Scientist: A tryptophan stands out at this site, on a helix near a cluster of phenylalanines. The protein is a bacterial DUF374 domain-containing protein, and our binder is a nanobody, numbered sequentially along its chain.

Target: MAPILGLDWGKKLTLFGIQKFIFFTGVTAKISLAGKEIIDELIEQRQPFIICAWHHDIYFTAWLLKNMNLTALISSSKDGEYINQILSVFGFRAVRGSSTRGGVGAMKQLVRCLKDGQSVAITPDGPQGPIHKVQEGVVALAKMTGVPIIPWRYEGSSCWHLNSWDSHKIPKPFTNIRSVFGQPVYIPKSTSSSEFGKYCQQLEMLMNDLIPEFKQQS

Starting nanobody: EVQLVESGGGLVQPGGSLRLSCAASGSDFSKYVKAWYRQAPGKGRELVAGIDFDGLTSYADSVKGRFTISRDNAKNTLYLQMNSLRPEDTAVYYCAFIVPPEDSVTGERYWGQGTLVTVSS

Colleague: That is the target's Trp63. All structures and effects here are unverified predictions from a model, not measurements.

Scientist: What does the nanobody mutation Asp52Ser, in CDR2, do to affinity?

Colleague: Predicted affinity decreases. Asp52 rests against the target's helical Phe24, but the serine candidate cannot be placed reliably, so the cause is unclear. We keep the starting design.

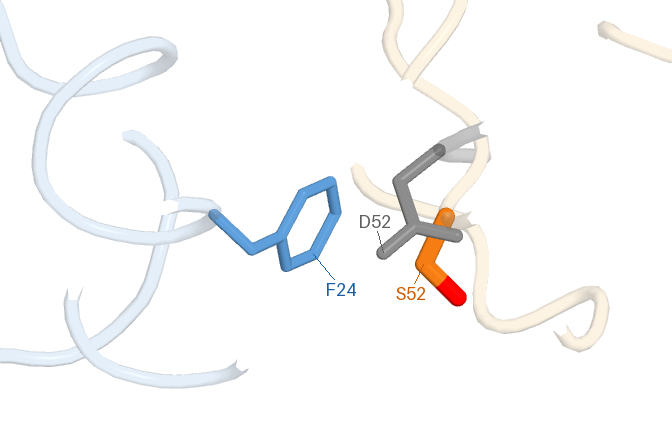
Asp52Ser beside Phe24, with the old side chain gray, the new one orange and target residues blue. Only one of the repeated predictions is pictured each time, with dashes for its possible hydrogen bonds; some don't hold up in repeat predictions, and the text doesn't count them.

Scientist: Would Val105Tyr, in CDR3, be worth keeping?

Colleague: Yes, predicted binding improves. Both residues touch the target's Ile31, Leu33 and Leu64. Valine's backbone hydrogen bond to Trp63 gives way to a bond from tyrosine to Leu64's backbone, and the nanobody's Ser104 loses its bond to the target's Lys66. The ring may cover this hydrophobic patch more fully. This becomes the current lead.

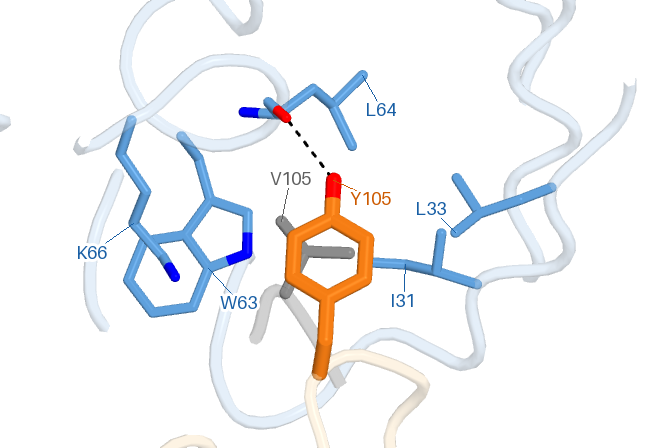
Val105Tyr with the target's Ile31, Leu33, Trp63, Leu64 and Lys66.

Scientist: Does Thr106Trp, next door, reduce affinity?

Colleague: Yes, the predicted drop is large. Thr106 lies against the target's Ile31, and their backbones share a hydrogen bond. With tryptophan, no convincing pose emerges. Its bulk probably cannot fit so close to that strand.

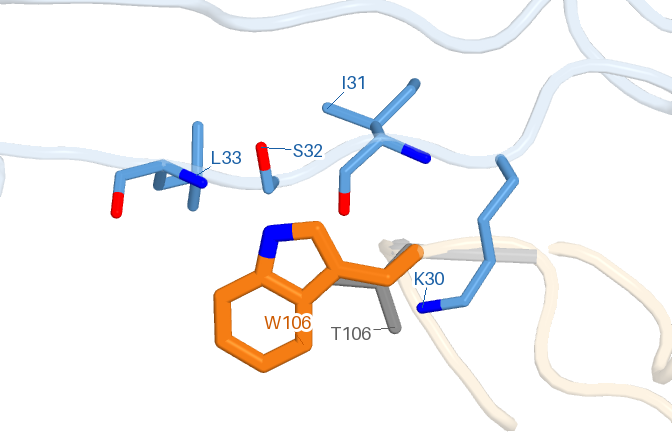
Thr106Trp, overlaid on the earlier pose, near the target's Lys30, Ile31, Ser32 and Leu33.

Scientist: Evaluate Ala35Ser/Tyr105Asn.

Colleague: Predicted affinity falls sharply. Ala35, in CDR1, only grazes the target's Phe174, while Tyr105 covers the Ile31, Leu33 and Leu64 patch. The candidate has no dependable pose. Both mutations put small polar groups beside hydrophobic ones, but we cannot tell which is responsible.

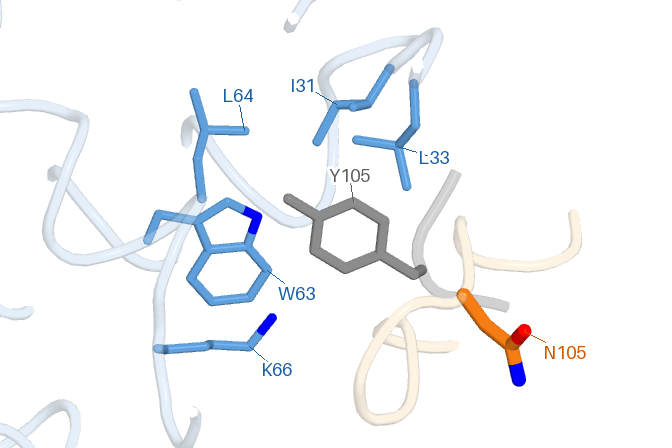
Tyr105Asn with the target's Ile31, Leu33, Trp63, Leu64 and Lys66.

Scientist: Would Tyr105Arg be worth adopting?

Colleague: No, predicted binding declines steeply. The model no longer settles on a complex. Arginine would replace the ring with a positive charge on a hydrophobic patch near the target's Lys66, plausibly a poor match.

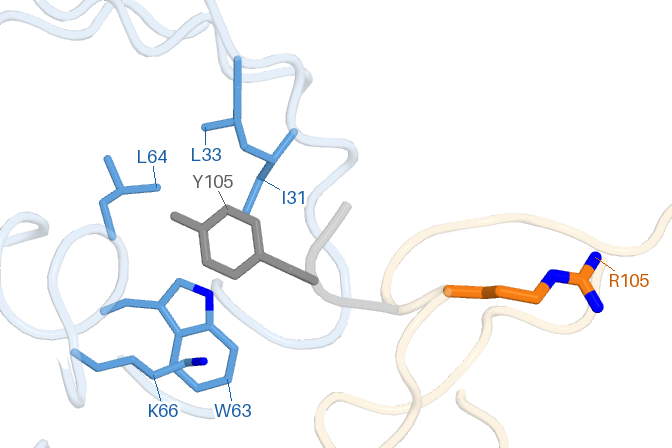
Tyr105Arg, overlaid on the earlier pose, with the target's Ile31, Leu33, Trp63, Leu64 and Lys66.

Scientist: Does Pro100Leu, in CDR3, lower affinity?

Colleague: No, it is predicted to raise it. In the current lead, Pro100 makes no consistent contact, whereas leucine reaches the target's Val27 and Trp63, which the nanobody's Pro101 releases. Ser104 regains its bond to Lys66, and Tyr105 adds hydrogen bonds to Trp63 and Lys66. A longer hydrophobic side chain seems to seat the loop better. The current lead now carries Pro100Leu/Val105Tyr.

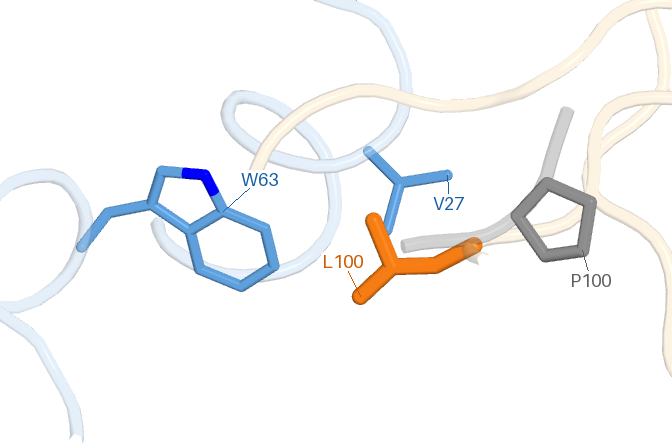
Pro100Leu with the target's Val27 and Trp63.

Scientist: What is the effect of Asp54Asn/Gly107Phe?

Colleague: Predicted affinity decreases greatly. Asp54, in CDR2, forms a salt bridge with the target's Lys20, and Gly107, in CDR3, bonds backbone to backbone with Val27. The candidate finds no credible pose. Losing the charge could hurt, as could a ring where glycine allows close approach, and we cannot separate the two.

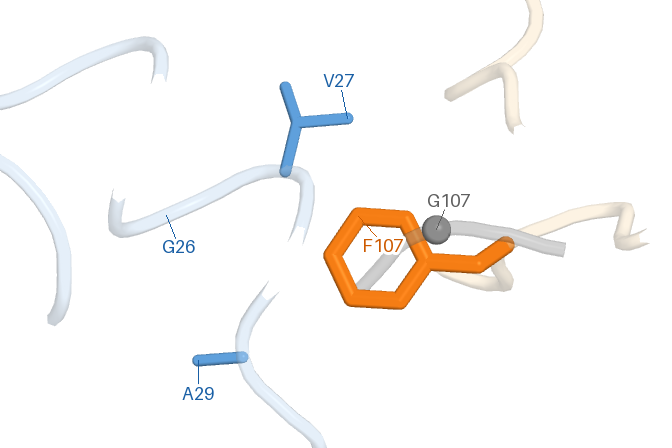
Gly107Phe, overlaid on the earlier pose, near the target's Gly26, Val27 and Ala29.

Scientist: If we adopted Asp52Ser/Ser58His, both in CDR2, would it help?

Colleague: Yes, binding is expected to improve. Ser52 keeps the aspartate's contact with the target's Phe24. His58, like the serine before it, touches Phe24 and Pro173, but trades Phe174 for Lys172. Its ring may bridge helix and loop well. Still, Asp52Ser alone fared worse in a different background and Ser58His is untested alone, so the credit belongs to the pair. Both join the current lead.

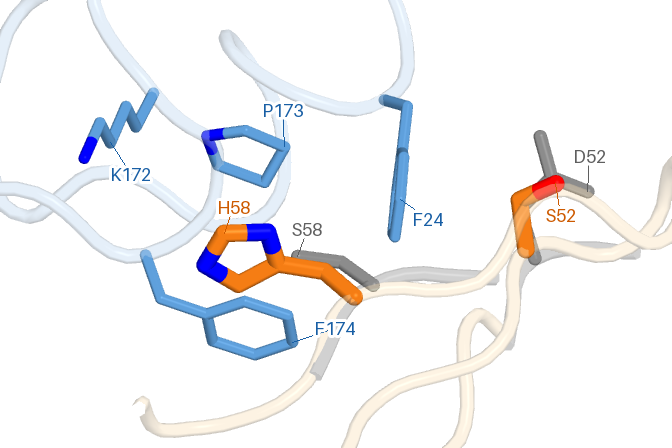
Asp52Ser/Ser58His with the target's Phe24, Lys172, Pro173 and Phe174.

Scientist: Does Arg109Tyr, in CDR3, weaken binding?

Colleague: No, predicted affinity stays about the same. Either residue hydrogen-bonds to the backbone of the target's Thr28, suggesting the charge is dispensable. Elsewhere, the nanobody's Ile98 loses contact with Phe174, and Tyr105 with Ile31. We keep arginine.

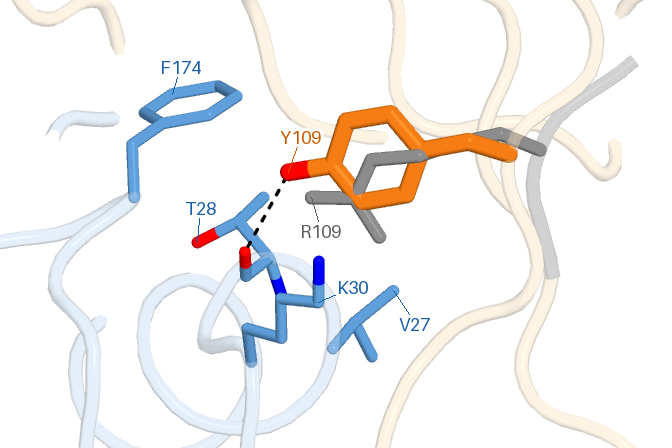
Arg109Tyr with the target's Val27, Thr28, Lys30 and Phe174.

Scientist: Evaluate Val33Leu, in CDR1.

Colleague: Modelled affinity decreases. Valine and leucine both sit against the target's Phe24 and Val27, so the contacts do not explain the loss. The space may simply suit the smaller side chain.

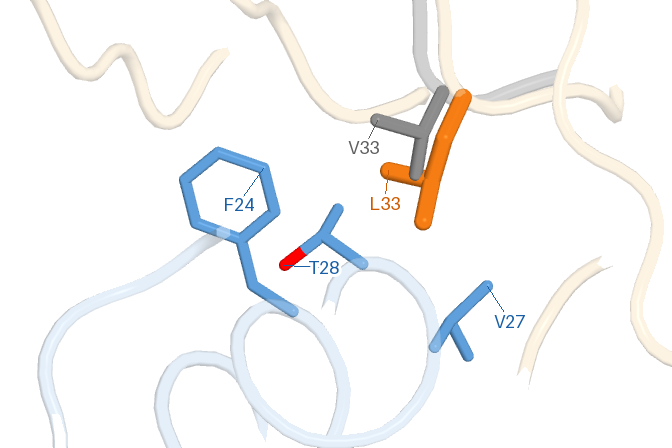
Val33Leu with the target's Phe24, Val27 and Thr28.

Scientist: Would Thr106Gly be worth keeping?

Colleague: Not especially; predicted binding barely changes. In the current lead, Thr106 hydrogen-bonds to the backbone of the target's Ala29, while glycine just brushes Gly26, Val27 and Ala29. Given the tryptophan result, avoiding bulk seems to matter more than that bond. Threonine stays.

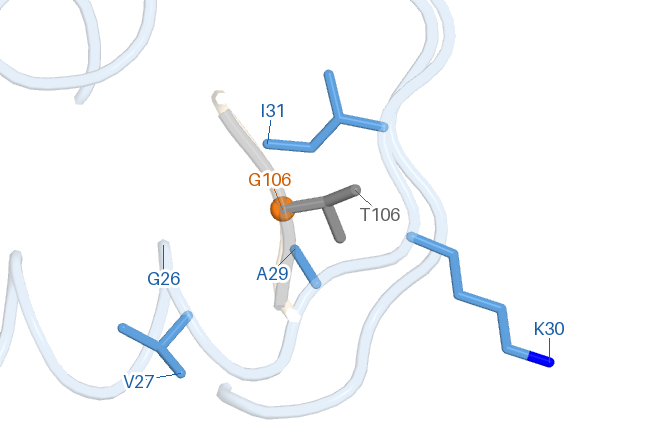
Thr106Gly with the target's Gly26, Val27, Ala29, Lys30 and Ile31.

Scientist: Does Tyr105Pro reduce affinity?

Colleague: Yes, by a wide margin in the prediction. Tyr105 touches the target's Ile31, Leu33, Leu64 and Lys66, and its backbone bonds to Trp63. Proline holds none of these. The nanobody's Leu100 also leaves Trp63 and Gly107 loses its bond to Val27, though Pro101 gains contact there. Proline's rigid backbone, which cannot donate a hydrogen bond, probably distorts the loop.

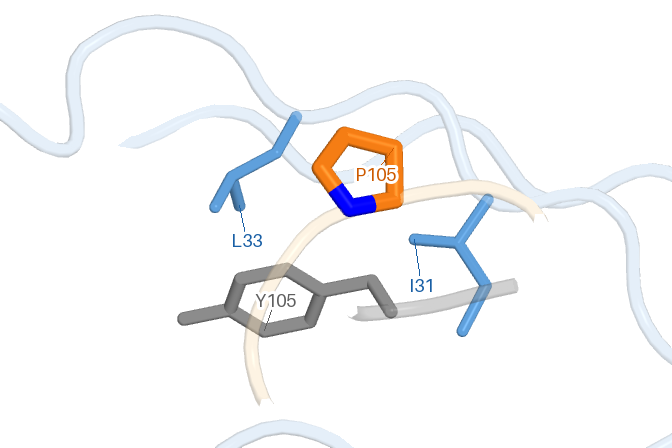
Tyr105Pro, with the earlier binder overlaid on the new pose, near the target's Ile31 and Leu33.

Scientist: What effect does Tyr105Thr have?

Colleague: It has no discernible effect on predicted affinity. Threonine only skims the target's Ile31 and Leu33, and Gly107's bond to Val27 disappears. However, the nanobody's Asp103 now bonds to Lys66, Ser104 bonds to Trp63, and Pro101 touches Val27. These may compensate, so a ring appears not to be essential. We retain tyrosine.

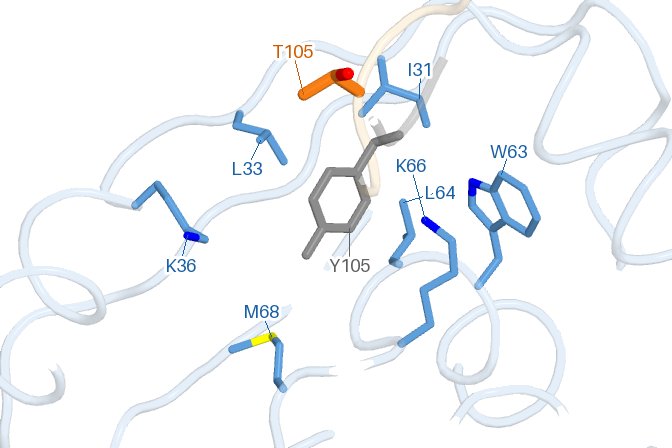
Tyr105Thr with the target's Ile31, Leu33, Lys36, Trp63, Leu64, Lys66 and Met68.

Scientist: Would Ile51Pro, in CDR2, be worth adopting?

Colleague: No, predicted binding is far weaker. Isoleucine scarcely meets the target's Phe24, and proline only grazes Phe24 and Phe174. The nanobody's Val33 loses Phe24 and Val27, and its framework Tyr37 loses Phe174. Its Phe53 gains Lys20 and Phe21, and Leu100 gains Phe23, apparently without making up the difference. Proline may disturb the strand supporting CDR2 and shift the binding face.

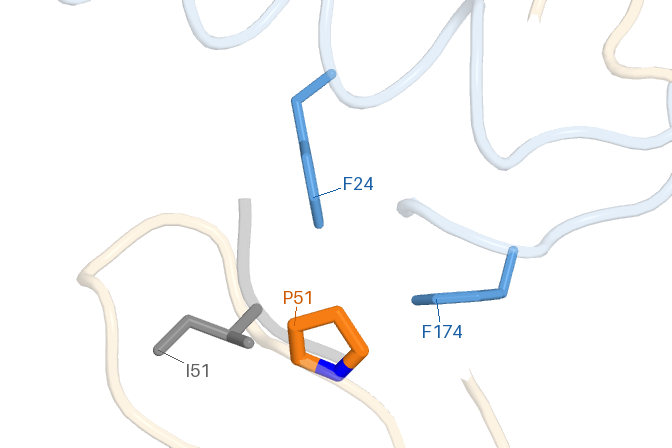
Ile51Pro with the target's Phe24 and Phe174.

Scientist: Does Val33Ile lower affinity?

Colleague: Yes, the model predicts a decrease. Isoleucine keeps the target's Phe24 and Val27 and adds Thr28. Leu100 also gains Phe23, and Tyr105 gains packing against Trp63 and a bond to Leu64. Those added contacts do not account for a decline. As with leucine, one extra carbon may spoil a snug fit, so valine stays.

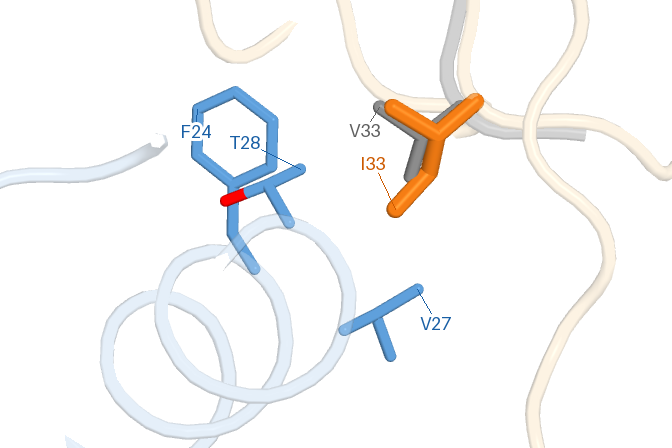
Val33Ile with the target's Phe24, Val27 and Thr28.

Scientist: Which design comes out best overall?

Colleague: The one carrying Asp52Ser/Ser58His/Pro100Leu/Val105Tyr. It is predicted to bind far better than the starting nanobody, with a confidently modelled interface.

Its sequence: EVQLVESGGGLVQPGGSLRLSCAASGSDFSKYVKAWYRQAPGKGRELVAGISFDGLTHYADSVKGRFTISRDNAKNTLYLQMNSLRPEDTAVYYCAFIVLPEDSYTGERYWGQGTLVTVSS

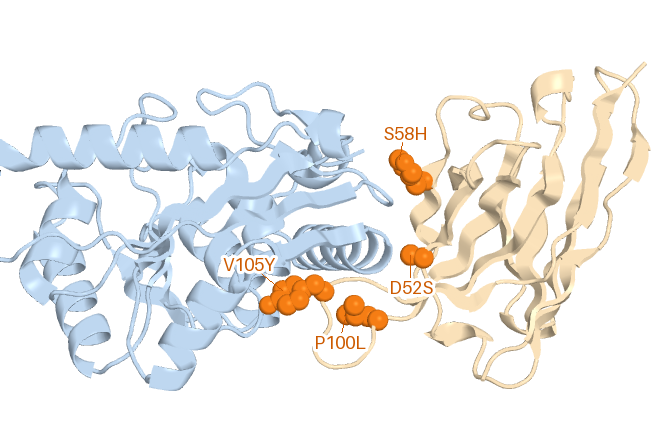
The whole final complex, with the target pale blue, the binder pale orange and side chains that differ from the start as orange spheres.

Scientist: So what does this target want from a binder?

Colleague: The predictions favor close-fitting, mostly hydrophobic coverage. On the target's helix, Phe24 and Val27 suit a compact valine at nanobody position 33. Ser52 and His58 together flank Phe24, with histidine reaching Lys172 and Pro173. The nanobody's Phe53, Asp54 and Leu56 cover the region around Lys20, Phe21 and Phe23, while its Ala35, Tyr37, Leu47 and Ile98 surround Phe174.

In CDR3, they favor leucine at 100 against Trp63, and tyrosine at 105 over Ile31, Leu33 and Leu64, although threonine does about as well there. Position 106 should stay small, and 109 accepts arginine or tyrosine, both bonding to Thr28's backbone.

They disfavor larger side chains at 33, tryptophan at 106, arginine at 105, and proline at 51 or 105. Ala35Ser/Tyr105Asn and Asp54Asn/Gly107Phe are also best avoided, though that evidence applies only to the pairs.